Q: The target is a type II toxin-antitoxin system toxin of the RelE/ParE family, from Planctomycetia: MAHTVIVFPQARADVRRNAEWLRRHFSARSADRWNDGIIAAIQTLANSPERCPQADEADDLGIDLRVLLSGRRPQVFRILFTFDAITVNVHRVRHAAQDRLTEDDI
The starting binder is a nanobody, numbered sequentially along its chain: QVQLQESGGGLVQAGGSLRLSCAASGNTSSILATGWYRQAPGKEREFVASIRSDGRTNYADSVKGRFTISRDNAKNTVYLQMNSLKPEDTAVYYCAVVVAPDGSVGFGKLYWGQGTQVTVSS

Modelled complex:
Amino acid sequence: MAHTVIVFPQARADVRRNAEWLRRHFSARSADRWNDGIIAAIQTLANSPERCPQADEADDLGIDLRVLLSGRRPQVFRILFTFDAITVNVHRVRHAAQDRLTEDDI
Amino acid sequence: QVQLQESGGGLVQAGGSLRLSCAASGNTSSILATGWYRQAPGKEREFVASIRSDGRTNYADSVKGRFTISRDNAKNTVYLQMNSLKPEDTAVYYCAVVVAPDGSVGFGKLYWGQGTQVTVSS
Repeated sequence: MAHTVIVFPQARADVRRNAEWLRRHFSARSADRWNDGIIAAIQTLANSPERCPQADEADDLGIDLRVLLSGRRPQVFRILFTFDAITVNVHRVRHAAQDRLTEDDI
Repeated sequence: QVQLQESGGGLVQAGGSLRLSCAASGNTSSILATGWYRQAPGKEREFVASIRSDGRTNYADSVKGRFTISRDNAKNTVYLQMNSLKPEDTAVYYCAVVVAPDGSVGFGKLYWGQGTQVTVSS
């Protein structure tokens, strides 16, 4: 059964901020392509979200935080999420070079 | 778009039973699933049980065989029958509904109830 994907406000802001940065520094086309790719990657989590490995931060945060990598070098993003029987909850969308998440980020 | 009203919590002795109710109003035709969650003091909110619009149910391992989730479509109400209650079931119980996206966005939305306290004394 497919899970319903919920994207938290901070993850929506993460996506918007990165798309706006790409638009300013590259092009509207590059920003739109990236945005479409991120949205599509997030939507794949509706099925079998347990396939994704735990994020490096999971043990420190005390939660089953999972990661899906999206994109190609140097624009690789970590889609960080938790899930239960009916939902996938996307917490953040962070560039792979950014620092590890802390409790304040969740 | 969707409003939830929880009821049925209270104080009960170990081994007893309670039935929680979650009445939904508003745009209820878009509800894909209803879930019950619980949160004990100092602990994270955890999944308890769910029922999907097609009737499929899921339960946390800690409650299987003791709790039963059901739905009354005529009343737009989901129930959690809690039997053989234990002190470790003490928590605030929340219902939540997952609704379909409204338009071109492919992501769902989650609405929460206010919570109802369940206290199981030994």
Where do they meet?

A: The site spans the target's strand residues T4 to V7 and T87, loop residues M1 to H3 and D84 to I86, and helix residues R12, I39, I42 and Q43. All structures and outcomes here are computed predictions, untested by experiment.

Q: Take G35I, D54V and F107I together. Binder G35 in CDR1 grazes target I86, D54 in CDR2 has no steady contact, and F107 in CDR3 packs against target V5, V7, I39, I42 and Q43. Predicted gain, loss or wash?

A: A large loss, with no reliable pose. Isoleucine may fill that mostly hydrophobic patch poorly, but the three substitutions cannot be separated.

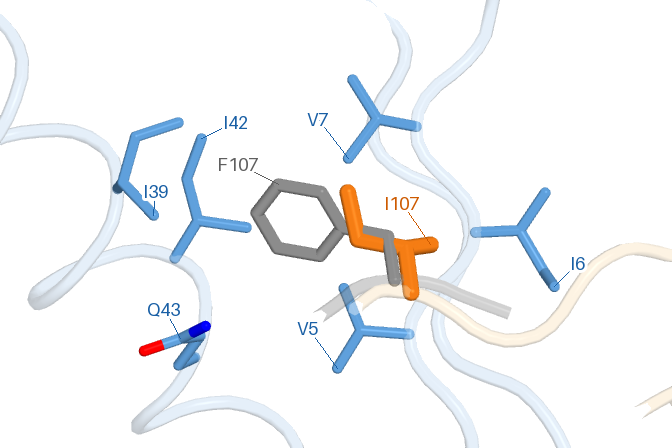
F107I overlaid on the parent pose near target V5, V7, I39, I42 and Q43, with the old side chain gray, the new orange and the target blue. Each close-up shows one of several predicted models, with close polar atoms joined by dashes; the text goes by what most predictions agree on, which may be fewer bonds.

Q: Binder L110 in CDR3 brushes target I6 and T87. With L110S, is predicted binding up, down or flat?

A: Far down, and the model cannot place the binder confidently. Such light contacts do not explain the drop.

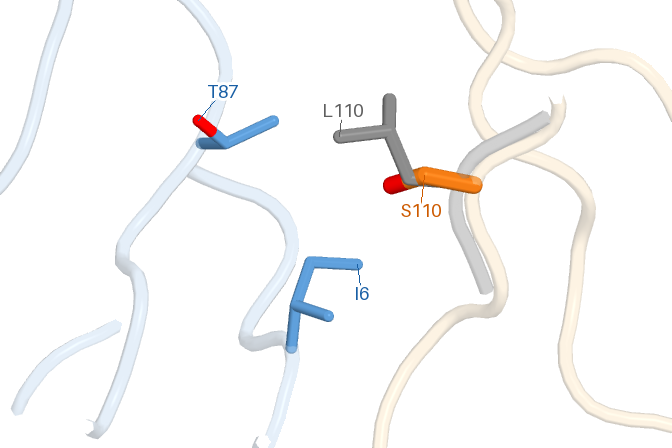
L110S overlaid on the parent pose near target I6 and T87.

Q: Binder R56 in CDR2 rests on target M1, V98 in CDR3 on T4 and I86, and F107 on the hydrophobic patch. Where is the R56V, V98I, F107V variant predicted to stand against the parent sequence, the best so far?

A: Far behind, without a dependable pose. Valine offers much less surface than phenylalanine, though the other substitutions may contribute.

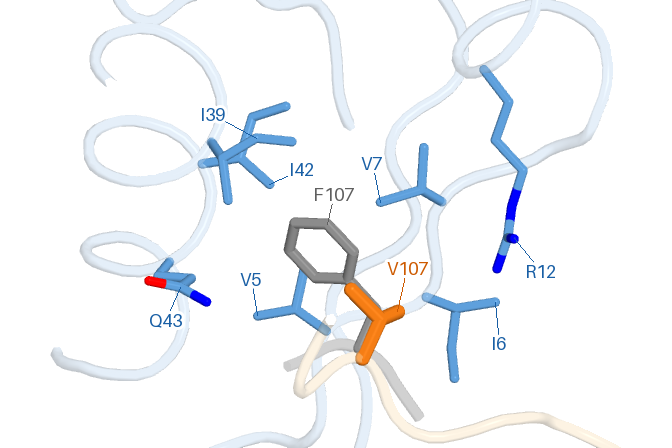
F107V overlaid on the parent pose near target V5, V7, I39, I42 and Q43.

Q: Binder K109 in CDR3 just reaches target I6. Is the K109E variant a weaker or stronger predicted partner?

A: Much weaker, it appears. The pose shifts, leaving E109 grazing target V7 and R12. Binder V98 picks up I6, but A33 loses I86, F47 loses D84, and R52 loses its hydrogen bond to the A85 backbone. The reversed charge may draw the loop toward R12 at the expense of those contacts.

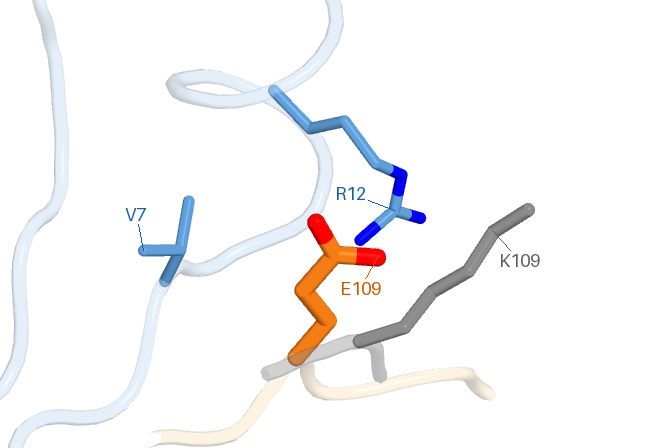
K109E near target V7 and R12, with the old binder overlaid on the new pose.

Q: R56Y replaces the binder arginine lying against target M1. Is that a modelled gain, loss or wash?

A: A loss. Tyrosine still packs on M1, so the contacts leave it unexplained. Arginine's charge or flexibility may matter.

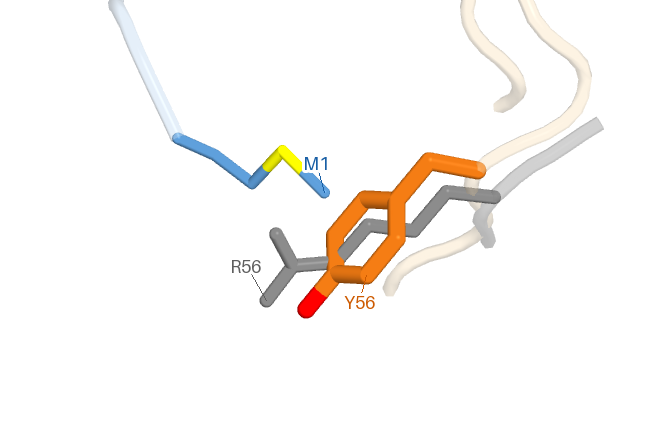
R56Y beside target M1.

Q: L110F puts a ring where the binder's leucine skims target I6 and T87. Predicted binding up, down or flat?

A: Sharply down, with no trustworthy pose. Smaller and larger residues have both hurt here, perhaps by altering CDR3's shape.

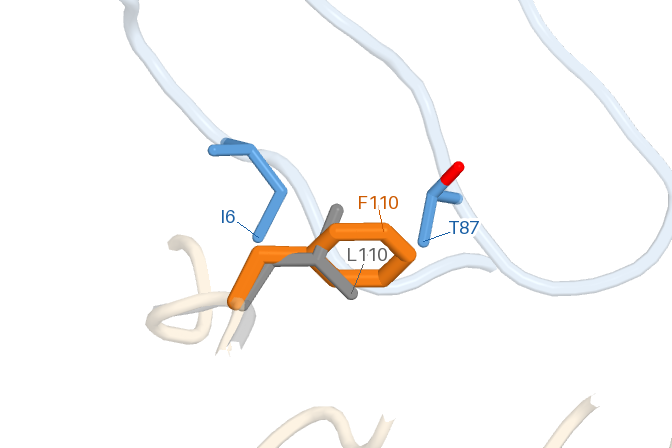
L110F overlaid on the parent pose near target I6 and T87.

Q: Binder L32 in CDR1 brushes target T4. In CDR3, G106 brushes Q43 and G108 forms a backbone-to-backbone hydrogen bond with V5. Where do predictions put L32Y, G106S and G108L together?

A: Well behind the parent sequence, with no convincing pose. Glycine may allow the close approach that pairing with the strand needs, but no substitution is isolated.

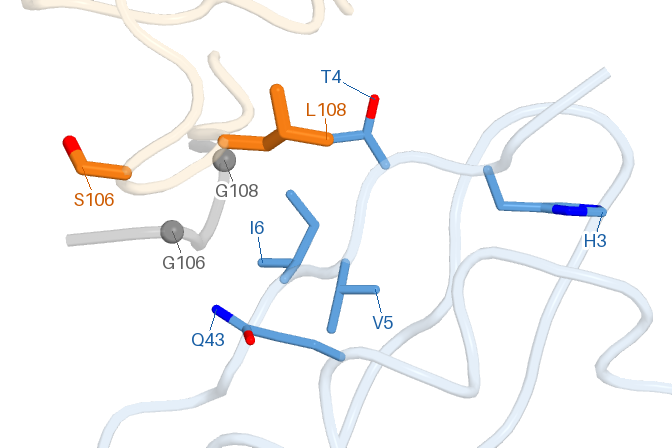
G108L and G106S overlaid on the parent pose near target V5 and Q43.

Q: Now L32Y, S50N and F107L. Binder L32 grazes target T4, S50 in CDR2 packs against I86, and F107 covers the patch between strand and helix. A weaker or stronger predicted partner?

A: Far weaker, and the placement is uncertain. Leucine lacks the flat ring, while asparagine could crowd I86. Either might contribute, as might L32Y.

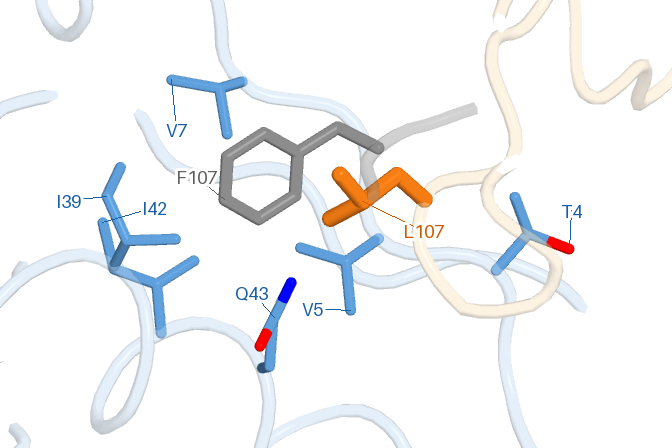
F107L overlaid on the parent pose near target V5, V7, I39, I42 and Q43.

Q: R56V, V98Q and K109F change the binder residues that meet target M1, T4 and I86, and, lightly, I6. Predicted gain, loss or wash?

A: A heavy loss, with no reliable pose. Polar glutamine may sit badly against I86, but two positive charges also disappear.

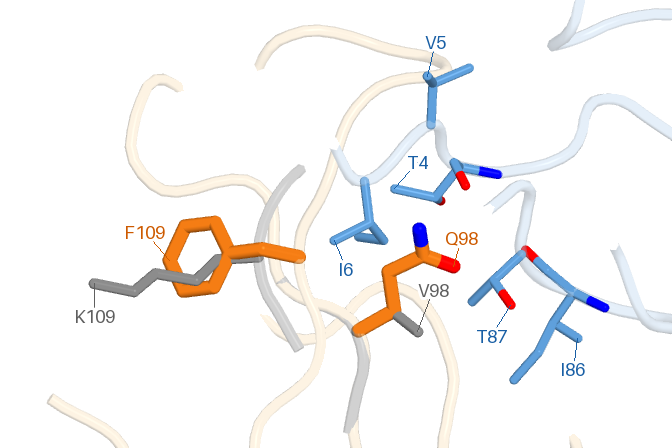
V98Q and K109F overlaid on the parent pose near target T4, I6 and I86.

Q: G106K, F107Y and L110G alter the binder's light touch on target Q43, its ring on the hydrophobic patch, and its brush with I6 and T87. Is modelled binding up, down or flat?

A: Far down, with no confident placement. Burying tyrosine's hydroxyl could be costly, and moving a glycine could reshape the loop.

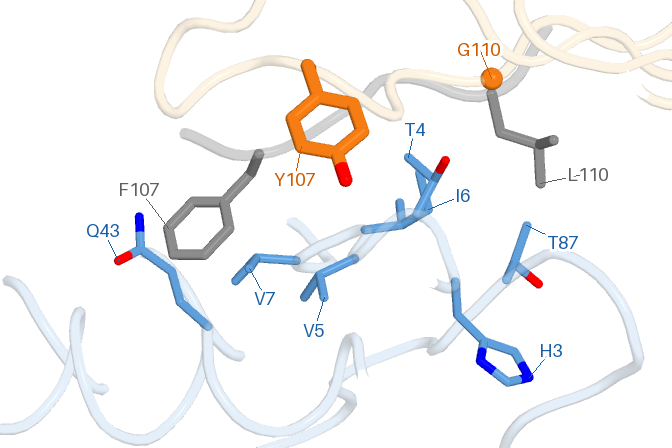
F107Y and L110G overlaid on the parent pose near target V5, I6, V7, Q43 and T87.

Q: Binder G35 grazes target I86, D54 has no steady partner, and G108 pairs with the V5 backbone. Where is the G35A, D54R, G108T variant expected to stand?

A: Far behind the parent sequence, without a credible pose. Branched threonine might obstruct the backbone pairing, although it is not tested alone.

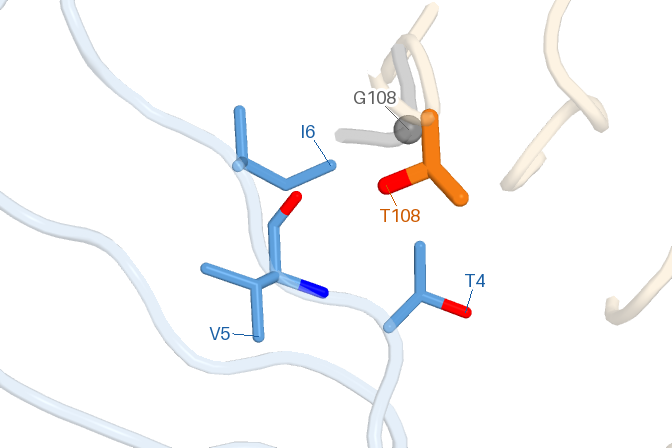
G108T overlaid on the parent pose near target T4, V5 and I6.

Q: Binder R52 in CDR2 packs on target M1 and hydrogen-bonds to the backbones of A2 and A85. Does R52L make a weaker or stronger predicted partner?

A: Much weaker, it appears, and no pose is dependable. Leucine's side chain cannot donate hydrogen bonds, so a bridge between two target loops is probably lost.

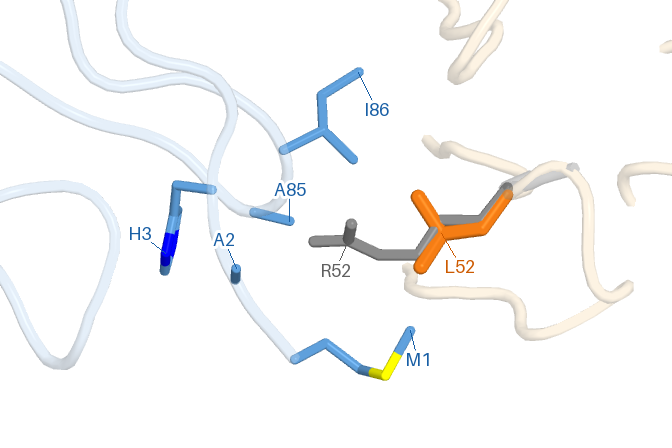
R52L overlaid on the parent pose near target M1, A2 and A85.

Q: Binder N58 in CDR2 packs against target A85. Is N58D a predicted gain, loss or wash?

A: A gain, and this variant becomes the parent sequence. D58 still packs on A85, so that contact does not explain it. The negative charge might steady the binder's nearby arginines.

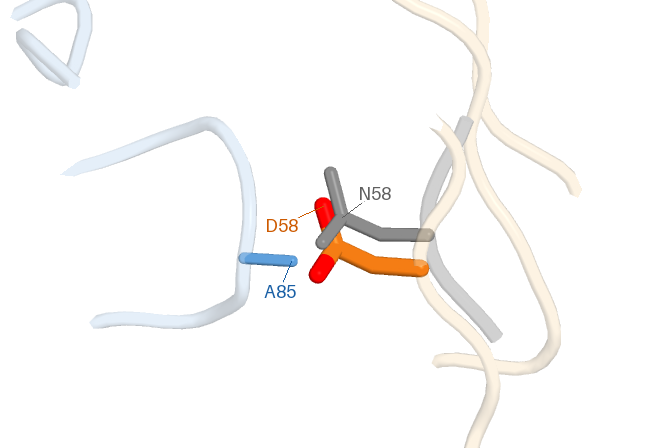
N58D beside target A85.

Q: V98I enlarges the binder valine that rests on target T4 and I86. Predicted binding up, down or flat?

A: Down. Isoleucine keeps both contacts and adds T87, but the extra bulk may strain a snug fit.

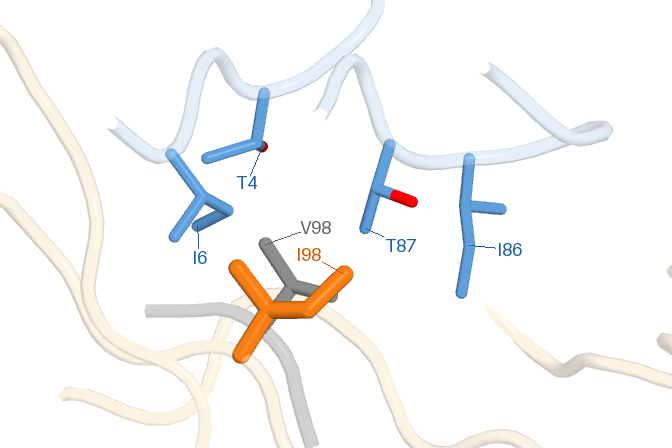
V98I among target T4, I86 and T87.

Q: Binder R52 now packs on target M1 and I86 while bonding to the A2 and A85 backbones. D54 rests on M1, and G108 pairs with V5. Where do predictions place R52K, D54W and G108D together?

A: Far behind the parent sequence, with no reliable pose. Lysine keeps the charge but may not bridge both backbones as arginine's forked tip does. The other substitutions could matter as much.

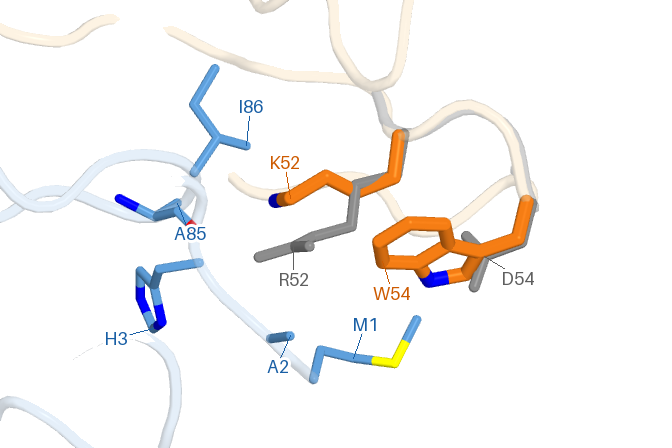
R52K and D54W overlaid on the parent pose near target M1, A2, A85 and I86.

Q: Binder V105 in CDR3 has no steady target contact. Is the V105T variant a weaker or stronger predicted partner?

A: Apparently neither, so the parent sequence stays. Binder L110 now packs on target I6, but T105 finds no steady partner, which may be why this similarly sized residue changes little.

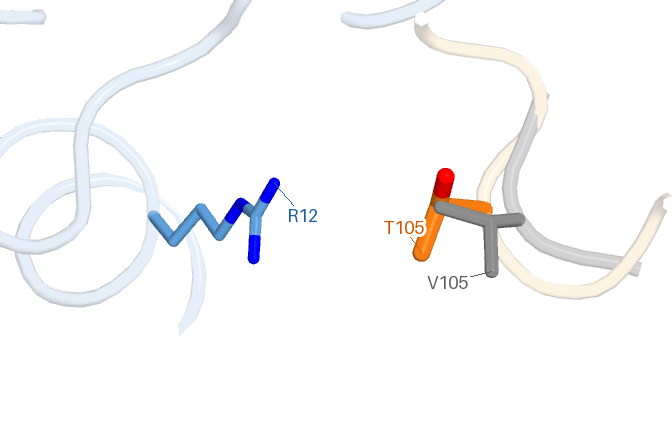
V105T with target R12.

Q: Consider S104P, V105T and L110S, all in CDR3. Binder S104 and V105 lack steady contacts, and L110 grazes target I6 and T87. Predicted gain, loss or wash?

A: A gain, and all three carry forward. The P104 backbone hydrogen-bonds to target Q43, T105 brushes I39 and Q43, and S110 grazes I6, while V98 loses I86. Proline may stiffen the loop in a useful shape, but it is never tried alone. L110S by itself was a large predicted loss in the starting design, so its effect seems to depend on the surrounding sequence.

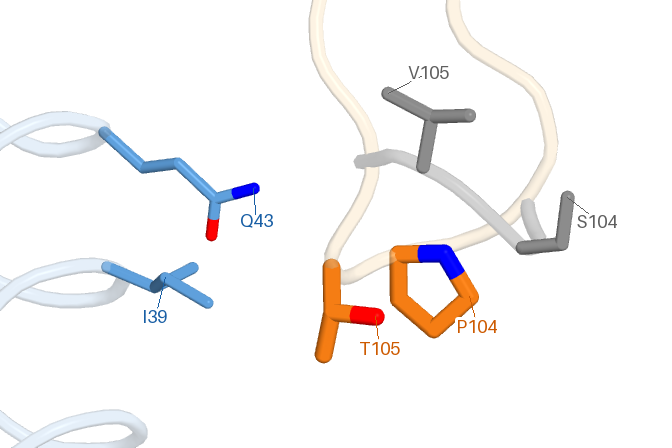
V105T and S104P near target I39 and Q43, with the old binder overlaid on the new pose.

Q: F107M replaces the binder ring that packs on target V5, V7, I39, I42 and Q43. Is predicted binding up, down or flat?

A: Down. Methionine reaches the same residues, but binder G106 loses a backbone hydrogen bond to Q43. The rigid ring may hold the loop in place better than a flexible chain.

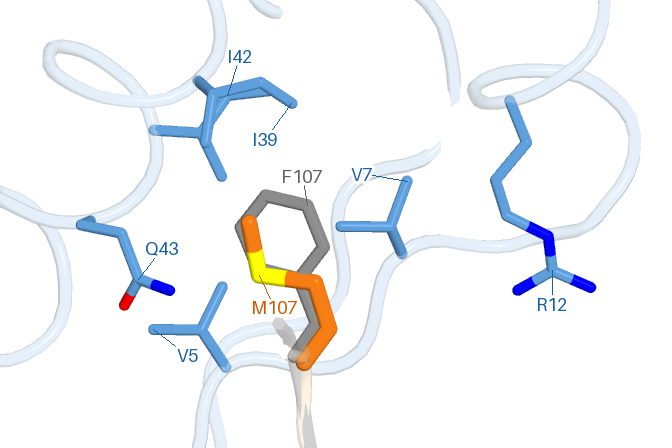
F107M among target V5, V7, I39, I42 and Q43.

Q: Which design comes out best overall?

A: The one with N58D, S104P, V105T and L110S. Its modelled interface is confident, and it is predicted to bind far better than the start: QVQLQESGGGLVQAGGSLRLSCAASGNTSSILATGWYRQAPGKEREFVASIRSDGRTDYADSVKGRFTISRDNAKNTVYLQMNSLKPEDTAVYYCAVVVAPDGPTGFGKSYWGQGTQVTVSS

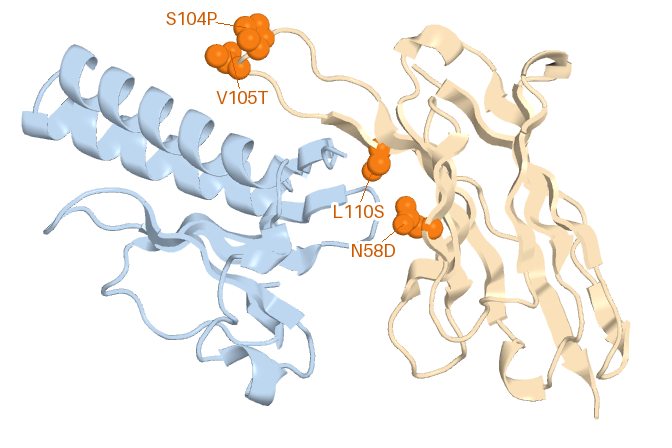
The final complex, with the target pale blue, the binder pale orange and side chains that differ from the start as orange spheres.

Q: What does this target want from a binder?

A: The predictions favor phenylalanine at binder position 107, on the hydrophobic patch around target V5, V7, I39 and I42. Beside it, G108 pairs with the V5 backbone, and the backbones of P104 and G106 bond to Q43. They also favor arginine at 52 to bridge target A2 and A85, arginine at 56 on M1, aspartate at 58 against A85, and compact valine at 98 by T4. Small A33 and S50 meet target I86, while framework Y37 hydrogen-bonds to D84 and F47 packs on D84 and A85, though none of these four is varied alone.

The predictions argue against removing the ring at 107 or the hydrogen-bond donors at 52, enlarging 98, or making 109 negative. Side chains at 108 look risky, though they appear only alongside other substitutions. Position 110 calls for caution, since serine there is favored only in the company of the other three changes.